Engineer: What is the target, and where does the nanobody sit?

Analyst: It is serine O-acetyltransferase from Bacillota, possibly just one domain. The site spans strands, loops and the C-terminal tail. All structures are computed, and binding changes reflect how a structure prediction model rates each interface, not measurements.

Engineer: The target sequence is: MVIGDYVNIGNNCKLYHGVTLGQNRGKFPKLGNNIIIYSGAKVIGDVNIGDNSVIGANSVVTNDMPSDSIIVGSPAKVVGKRTNIDEFY

The starting nanobody, numbered sequentially along its chain, is: QVQLVESGGGSVQAGGSLRLSCAASGSIFSDNDMGWYRQAPGKQRELVAAIAFNGRTKYADFVKGRFTISRDNAKNTVYLQMNSLKPEDTAVYYCKAHVLYVGTSYSDDDYWGQGTQVTVSS

What about binder Leu100 to Gly with Tyr106 to Val, both in CDR3? The leucine grazes target Ile70 and its neighbors, and the tyrosine rests on Ile70.

Analyst: Predicted binding is reduced. Val106 meets target Ile70 and Val79, but Gly100 only brushes Ile70. Smaller residues may cover this hydrophobic patch less well.

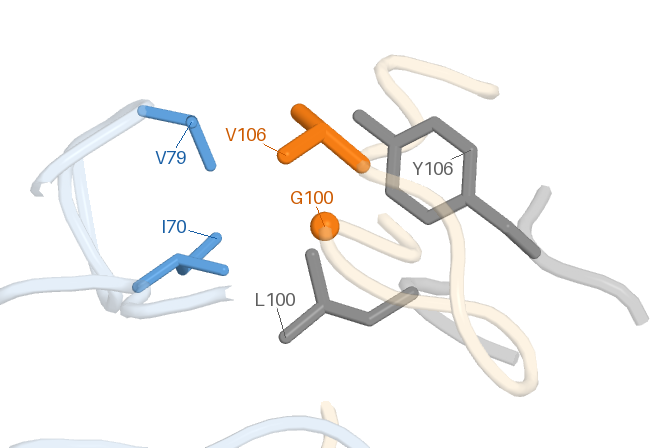
Leu100 to Gly and Tyr106 to Val near target Ile70 and Val79, with old side chains gray, new ones orange and target residues blue. The close-ups each come from a single predicted structure, whose polar contacts are dashed; the description keeps to bonds found in a majority of the models.

Engineer: And Asp33 to Arg in CDR1 with Ala52 to Ser in CDR2? Both touch target Ile85, and the aspartate also meets Phe88.

Analyst: This is a far poorer predicted binder, with no reliable placement. A long, positive arginine may fit badly there, though neither substitution is isolated.

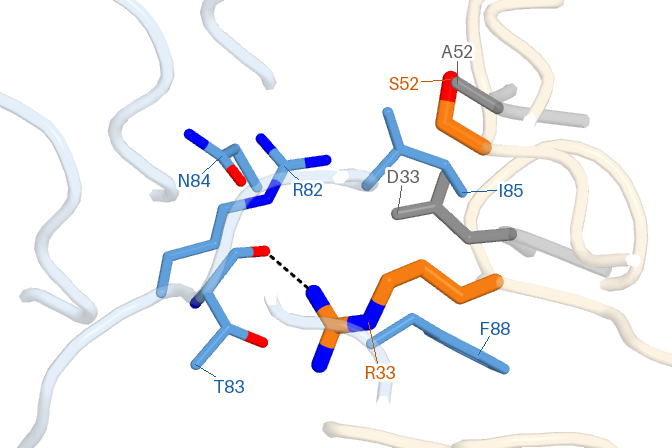
Asp33 to Arg and Ala52 to Ser near target Ile85 and Phe88.

Engineer: Asp31 to Glu with Phe53 to Leu? The aspartate salt-bridges target Lys14 and hydrogen-bonds Tyr16 and Tyr38. The phenylalanine contacts target Asn34, Ile36 and Arg82.

Analyst: The pair is computed to be unfavorable. Glu31 keeps those bonds but loses close packing, and Leu53 hardly reaches the target, suggesting a looser fit.

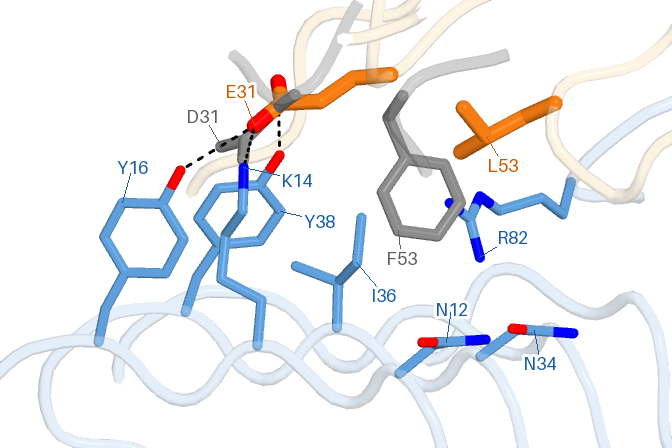
Asp31 to Glu and Phe53 to Leu near target Lys14, Tyr38 and Arg82.

Engineer: What if those same residues change differently, Asp31 to Asn and Phe53 to Ser?

Analyst: Predicted binding is essentially unchanged. The salt bridge goes and Ser53 makes little contact. New contacts, binder Asn54 with target Asn52 and binder Thr104 with target Ala57, may compensate. The starting design remains the running best.

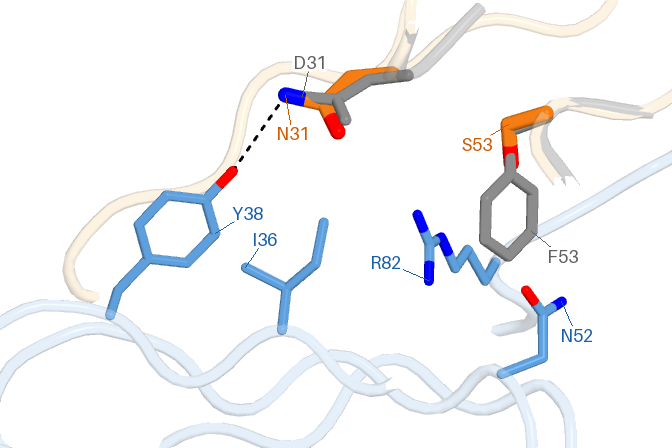
Asp31 to Asn and Phe53 to Ser near target Tyr38, Asn52 and Arg82.

Engineer: His98 to Trp with Thr104 to Pro, in CDR3? The histidine lies against target Thr83 and Phe88, while the threonine has no lasting contact.

Analyst: Predicted binding is improved, making this the running best. Trp98 meets target Phe88, and Pro104 skims Val72. Binder framework Tyr37 gains packing and a hydrogen bond with target Tyr89, and binder Asp31's backbone bonds to target Arg82. The larger ring may seat the tail better, or proline may stiffen the loop.

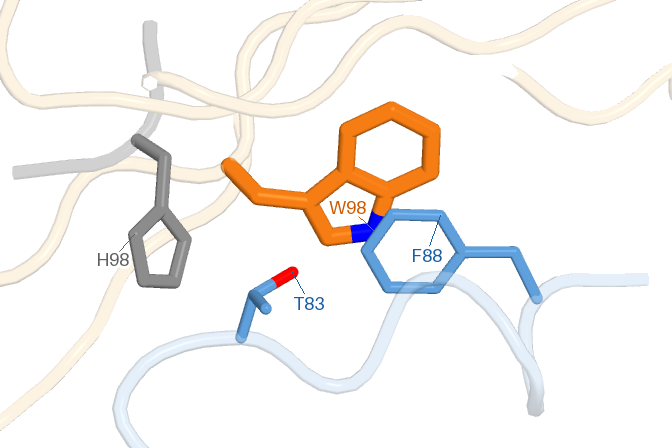
His98 to Trp near target Thr83 and Phe88.

Engineer: On that background, Ala52 to Ser with Asp108 to Thr? The alanine touches target Ile85, and the aspartate has no persistent partner.

Analyst: It is a better predicted binder, so both substitutions carry forward. Ser52 still touches Ile85 and Thr108 stays unengaged. Binder Tyr106 gains target Gly80, while binder Gly103 loses a backbone bond to target Ala57. These contacts hardly explain the gain, but serine's success points toward Arg33 as the earlier problem.

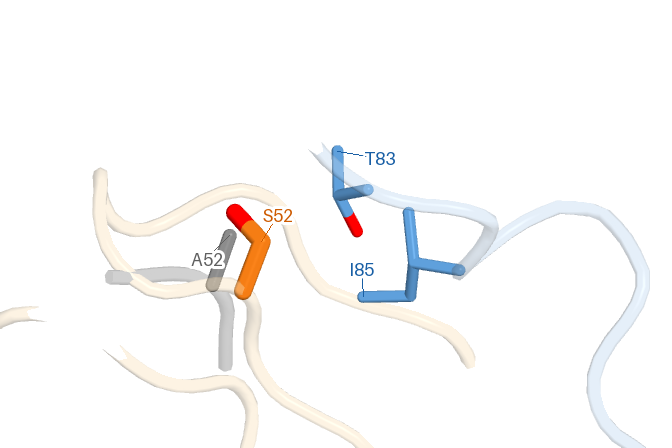
Ala52 to Ser near target Thr83 and Ile85.

Engineer: Ser52 to Leu with Leu100 to Arg? They sit against target Ile85 and Ile70, respectively.

Analyst: Predicted binding is sharply reduced, and the complex cannot be modelled with confidence. Leucine may crowd Ile85, and arginine may put a charge on a nonpolar surface.

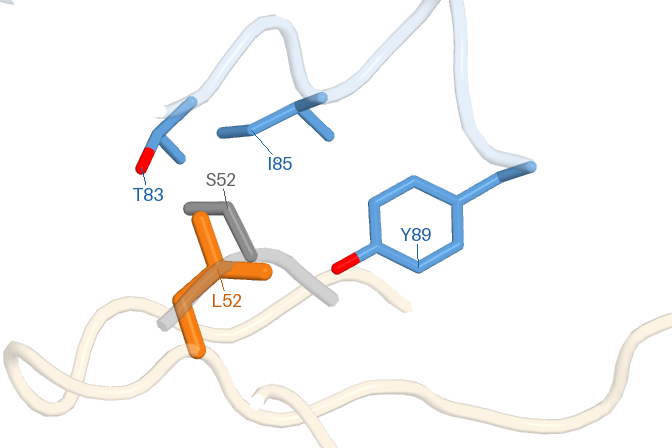
Ser52 to Leu near target Thr83, Ile85 and Tyr89.

Engineer: Ser30 to Arg with Phe53 to Leu? The serine hydrogen-bonds target Lys14, and the phenylalanine now lies along Asn52, Arg82 and Thr83.

Analyst: That is a poorer predicted binder. Arg30 only grazes target Tyr16, Leu53 moves to Ile36, and binder Asp33 loses a hydrogen bond to target Thr83. Repulsion between arginine and Lys14 could contribute.

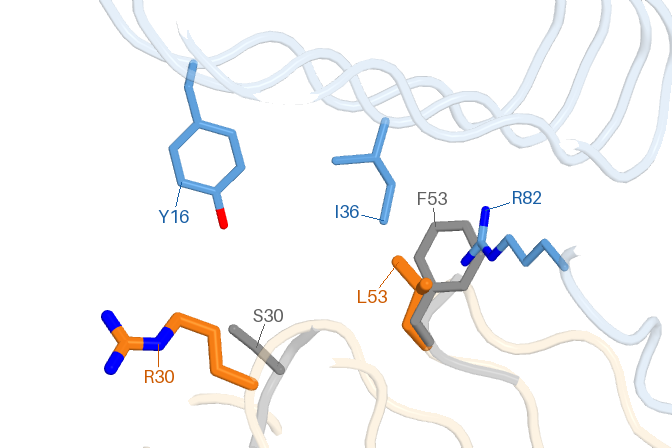
Ser30 to Arg and Phe53 to Leu near target Tyr16, Ile36 and Arg82.

Engineer: Ser52 to Trp with Pro104 to Met? The serine contacts target Ile85, and the proline just reaches Val72.

Analyst: This is computed to be strongly unfavorable. Trp52 adds a hydrogen bond to target Thr83, and Met104 remains peripheral. However, binder Tyr37 and Leu47 lose target Tyr89 and Phe88, respectively. Bulk at 52 may pry the tail off the framework.

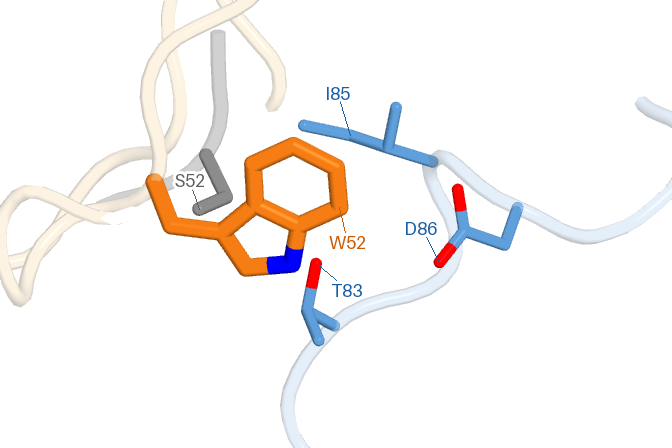
Ser52 to Trp near target Thr83, Ile85 and Asp86.

Engineer: Asp33 to Asn with Trp98 to Val? Both touch target Phe88, and the aspartate hydrogen-bonds Thr83.

Analyst: Predicted binding is greatly reduced. Both still reach Phe88, but the Thr83 bond disappears, as does binder Arg56's salt bridge to target Asp86. Losing either the carboxylate or the broad ring could loosen the tail.

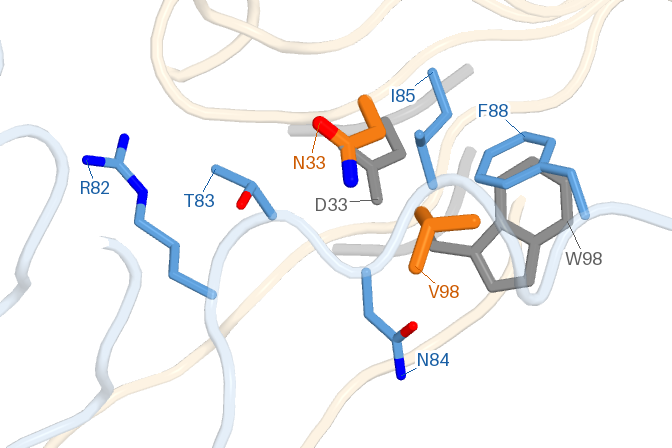
Asp33 to Asn and Trp98 to Val near target Thr83 and Phe88.

Engineer: Asp33 to Ile, from that same spot, with Val102 to Leu? The valine nestles among target Tyr38, Val54 and Ile70.

Analyst: The variant is a much poorer predicted binder. Ile33 touches target Thr83, Ile85 and Phe88 without hydrogen bonding, and Leu102 keeps only Tyr38. The binder shifts and loses its bonds to target Lys14. Shape and polar pairing seem to matter more here than added hydrophobicity.

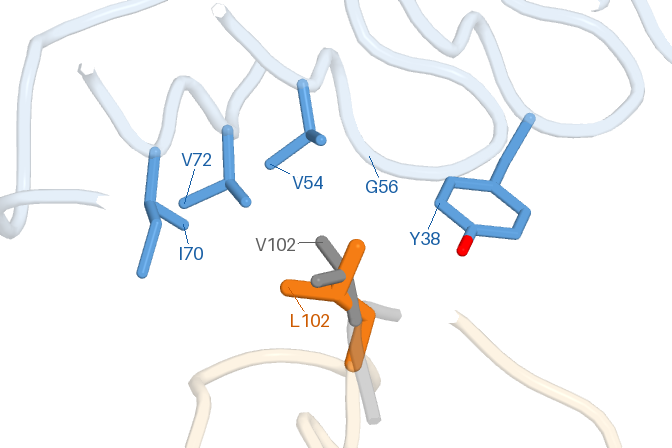
Val102 to Leu near target Tyr38, Val54 and Ile70.

Engineer: Phe53 to Tyr with Gly103 to Ile? The ring contacts target Asn52, Arg82 and Thr83, while the glycine skirts Gly56, Ala57 and Val72.

Analyst: Predicted binding is reduced substantially. Tyr53 keeps the same partners. Ile103 presses against target Ala57, and binder Val102 loses target Val54 and Ile70. A side chain at 103 may displace the loop.

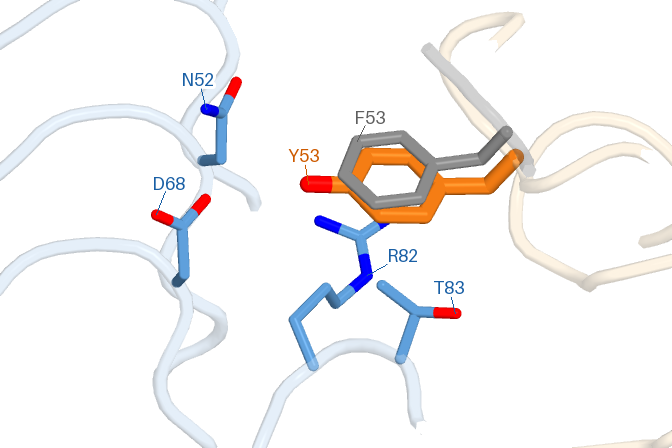
Phe53 to Tyr near target Asn52, Arg82 and Thr83.

Engineer: Asn54 to Leu with Leu100 to Phe? The asparagine brushes target Asn52, and the leucine sits on Ile70.

Analyst: These are computed to be unfavorable. Leu54 remains marginal, while Phe100 trades target Ile70 for Val54 and Arg82. Binder Val102 loses Val54, so the ring may be competing with its neighbor.

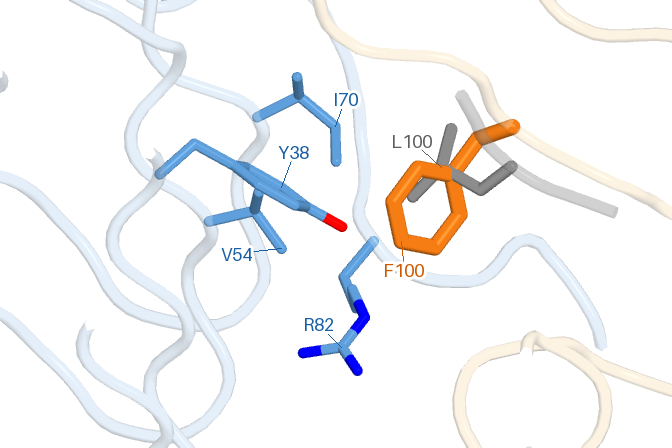
Leu100 to Phe near target Val54, Ile70 and Arg82.

Engineer: Trp98 to His with Ser105 to Gly? The tryptophan contacts target Phe88, and the serine is at the edge of Val72.

Analyst: Predicted binding is reduced. Both keep their partners and binder Asp33 even gains contacts, so the cause is unclear. A smaller ring or a floppier loop is plausible.

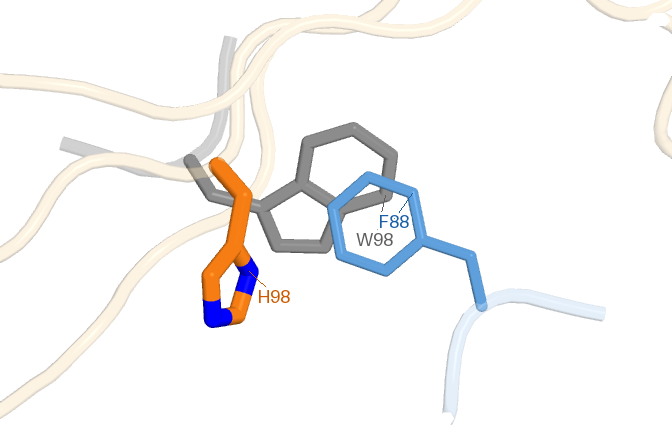
Trp98 to His beside target Phe88.

Engineer: Ser52 to Ala with Trp98 to His, restoring the original residues against target Ile85 and Phe88?

Analyst: The result is a poorer predicted binder. Those contacts persist, but the hydrogen bonds from binder Tyr37 to target Tyr89 and binder Asp31 to target Arg82 vanish. Both arrived alongside Trp98, which suggests it helps without isolating it.

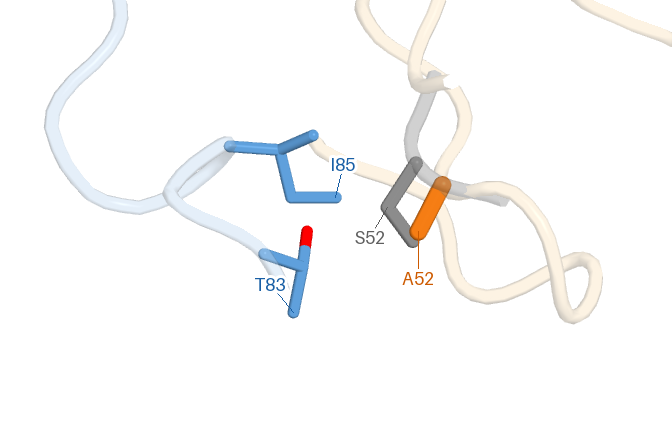
Ser52 to Ala near target Thr83 and Ile85.

Engineer: Lys58 to Arg with Tyr106 to Ile? The lysine touches target Ile85 and bonds to the backbone of Asp86 and Phe88. The tyrosine covers target Ile70, Val79 and Gly80, hydrogen-bonding Val79's backbone.

Analyst: The combination is computed to be unfavorable. Arg58 adds a bond to target Ile85's backbone, but Ile106 moves toward Val54 and Val72. Losing the tyrosine's hydrogen bond may outweigh that addition.

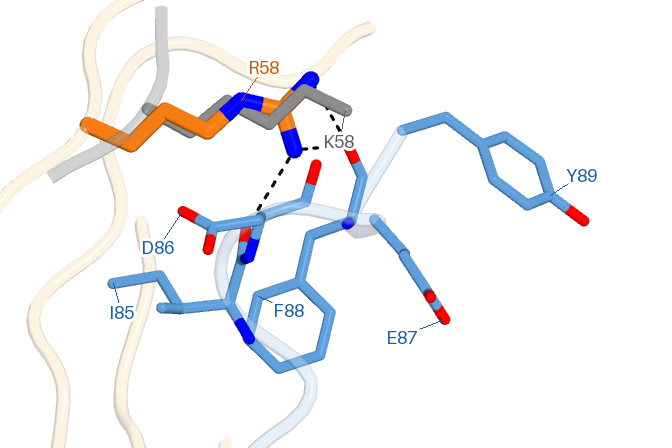
Lys58 to Arg near target Ile85, Asp86 and Phe88.

Engineer: Gly103 to Asn with Tyr106 to Phe? The glycine lies close to target Ala57, and the tyrosine has that bond to Val79.

Analyst: Predicted binding is heavily reduced. Phe106 retains target Ile70 and Val79 but, lacking the hydroxyl, loses the bond. Asn103 only grazes Ala57 and may restrict the turn. Either could be responsible.

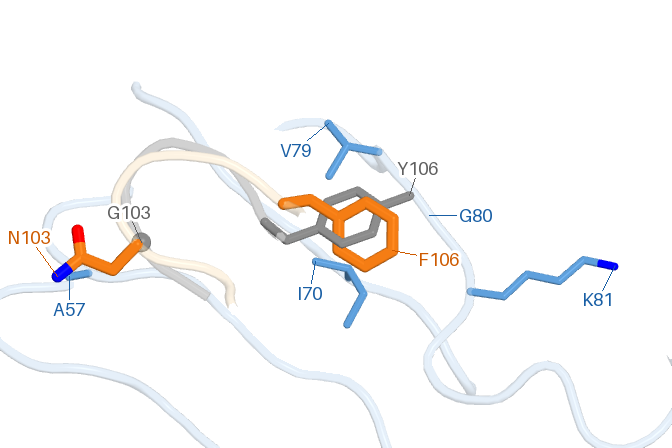
Gly103 to Asn and Tyr106 to Phe near target Ala57, Ile70 and Val79.

Engineer: Which design comes out best overall?

Analyst: The one carrying Ala52 to Ser, His98 to Trp, Thr104 to Pro and Asp108 to Thr. It is a far better predicted binder than the start, with a moderately confident interface.

Its sequence is: QVQLVESGGGSVQAGGSLRLSCAASGSIFSDNDMGWYRQAPGKQRELVAAISFNGRTKYADFVKGRFTISRDNAKNTVYLQMNSLKPEDTAVYYCKAWVLYVGPSYSTDDYWGQGTQVTVSS

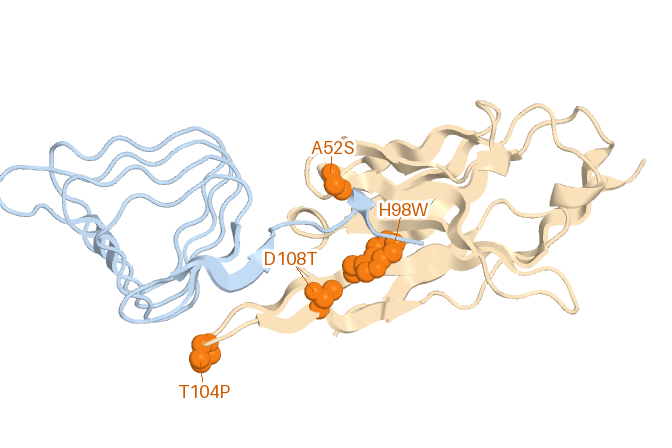
The final complex, with the target pale blue, the binder pale orange and changed side chains as orange spheres.

Engineer: What does this target want from a binder?

Analyst: The predictions favor holding two surfaces, though paired substitutions leave individual credit uncertain. For the target's tail, from Thr83 to Tyr89, they favor a broad aromatic at binder position 98, a small residue at 52 and aspartate at 33. Binder Tyr37 and Leu47 add packing, while Arg56 and Lys58 supply positive charge and hydrogen bonds.

For the target's hydrophobic patch around Val54, Ile70 and Val79, they favor aliphatic Leu100 and Val102, compact Gly103, and Tyr106 with its hydroxyl. Binder Ser30 and Asp31 add polar contacts with target Lys14.

They disfavor bulk at binder positions 52 and 103, arginine at 30, 33 or 100, and swaps that give up Asp33's or Tyr106's hydrogen bond.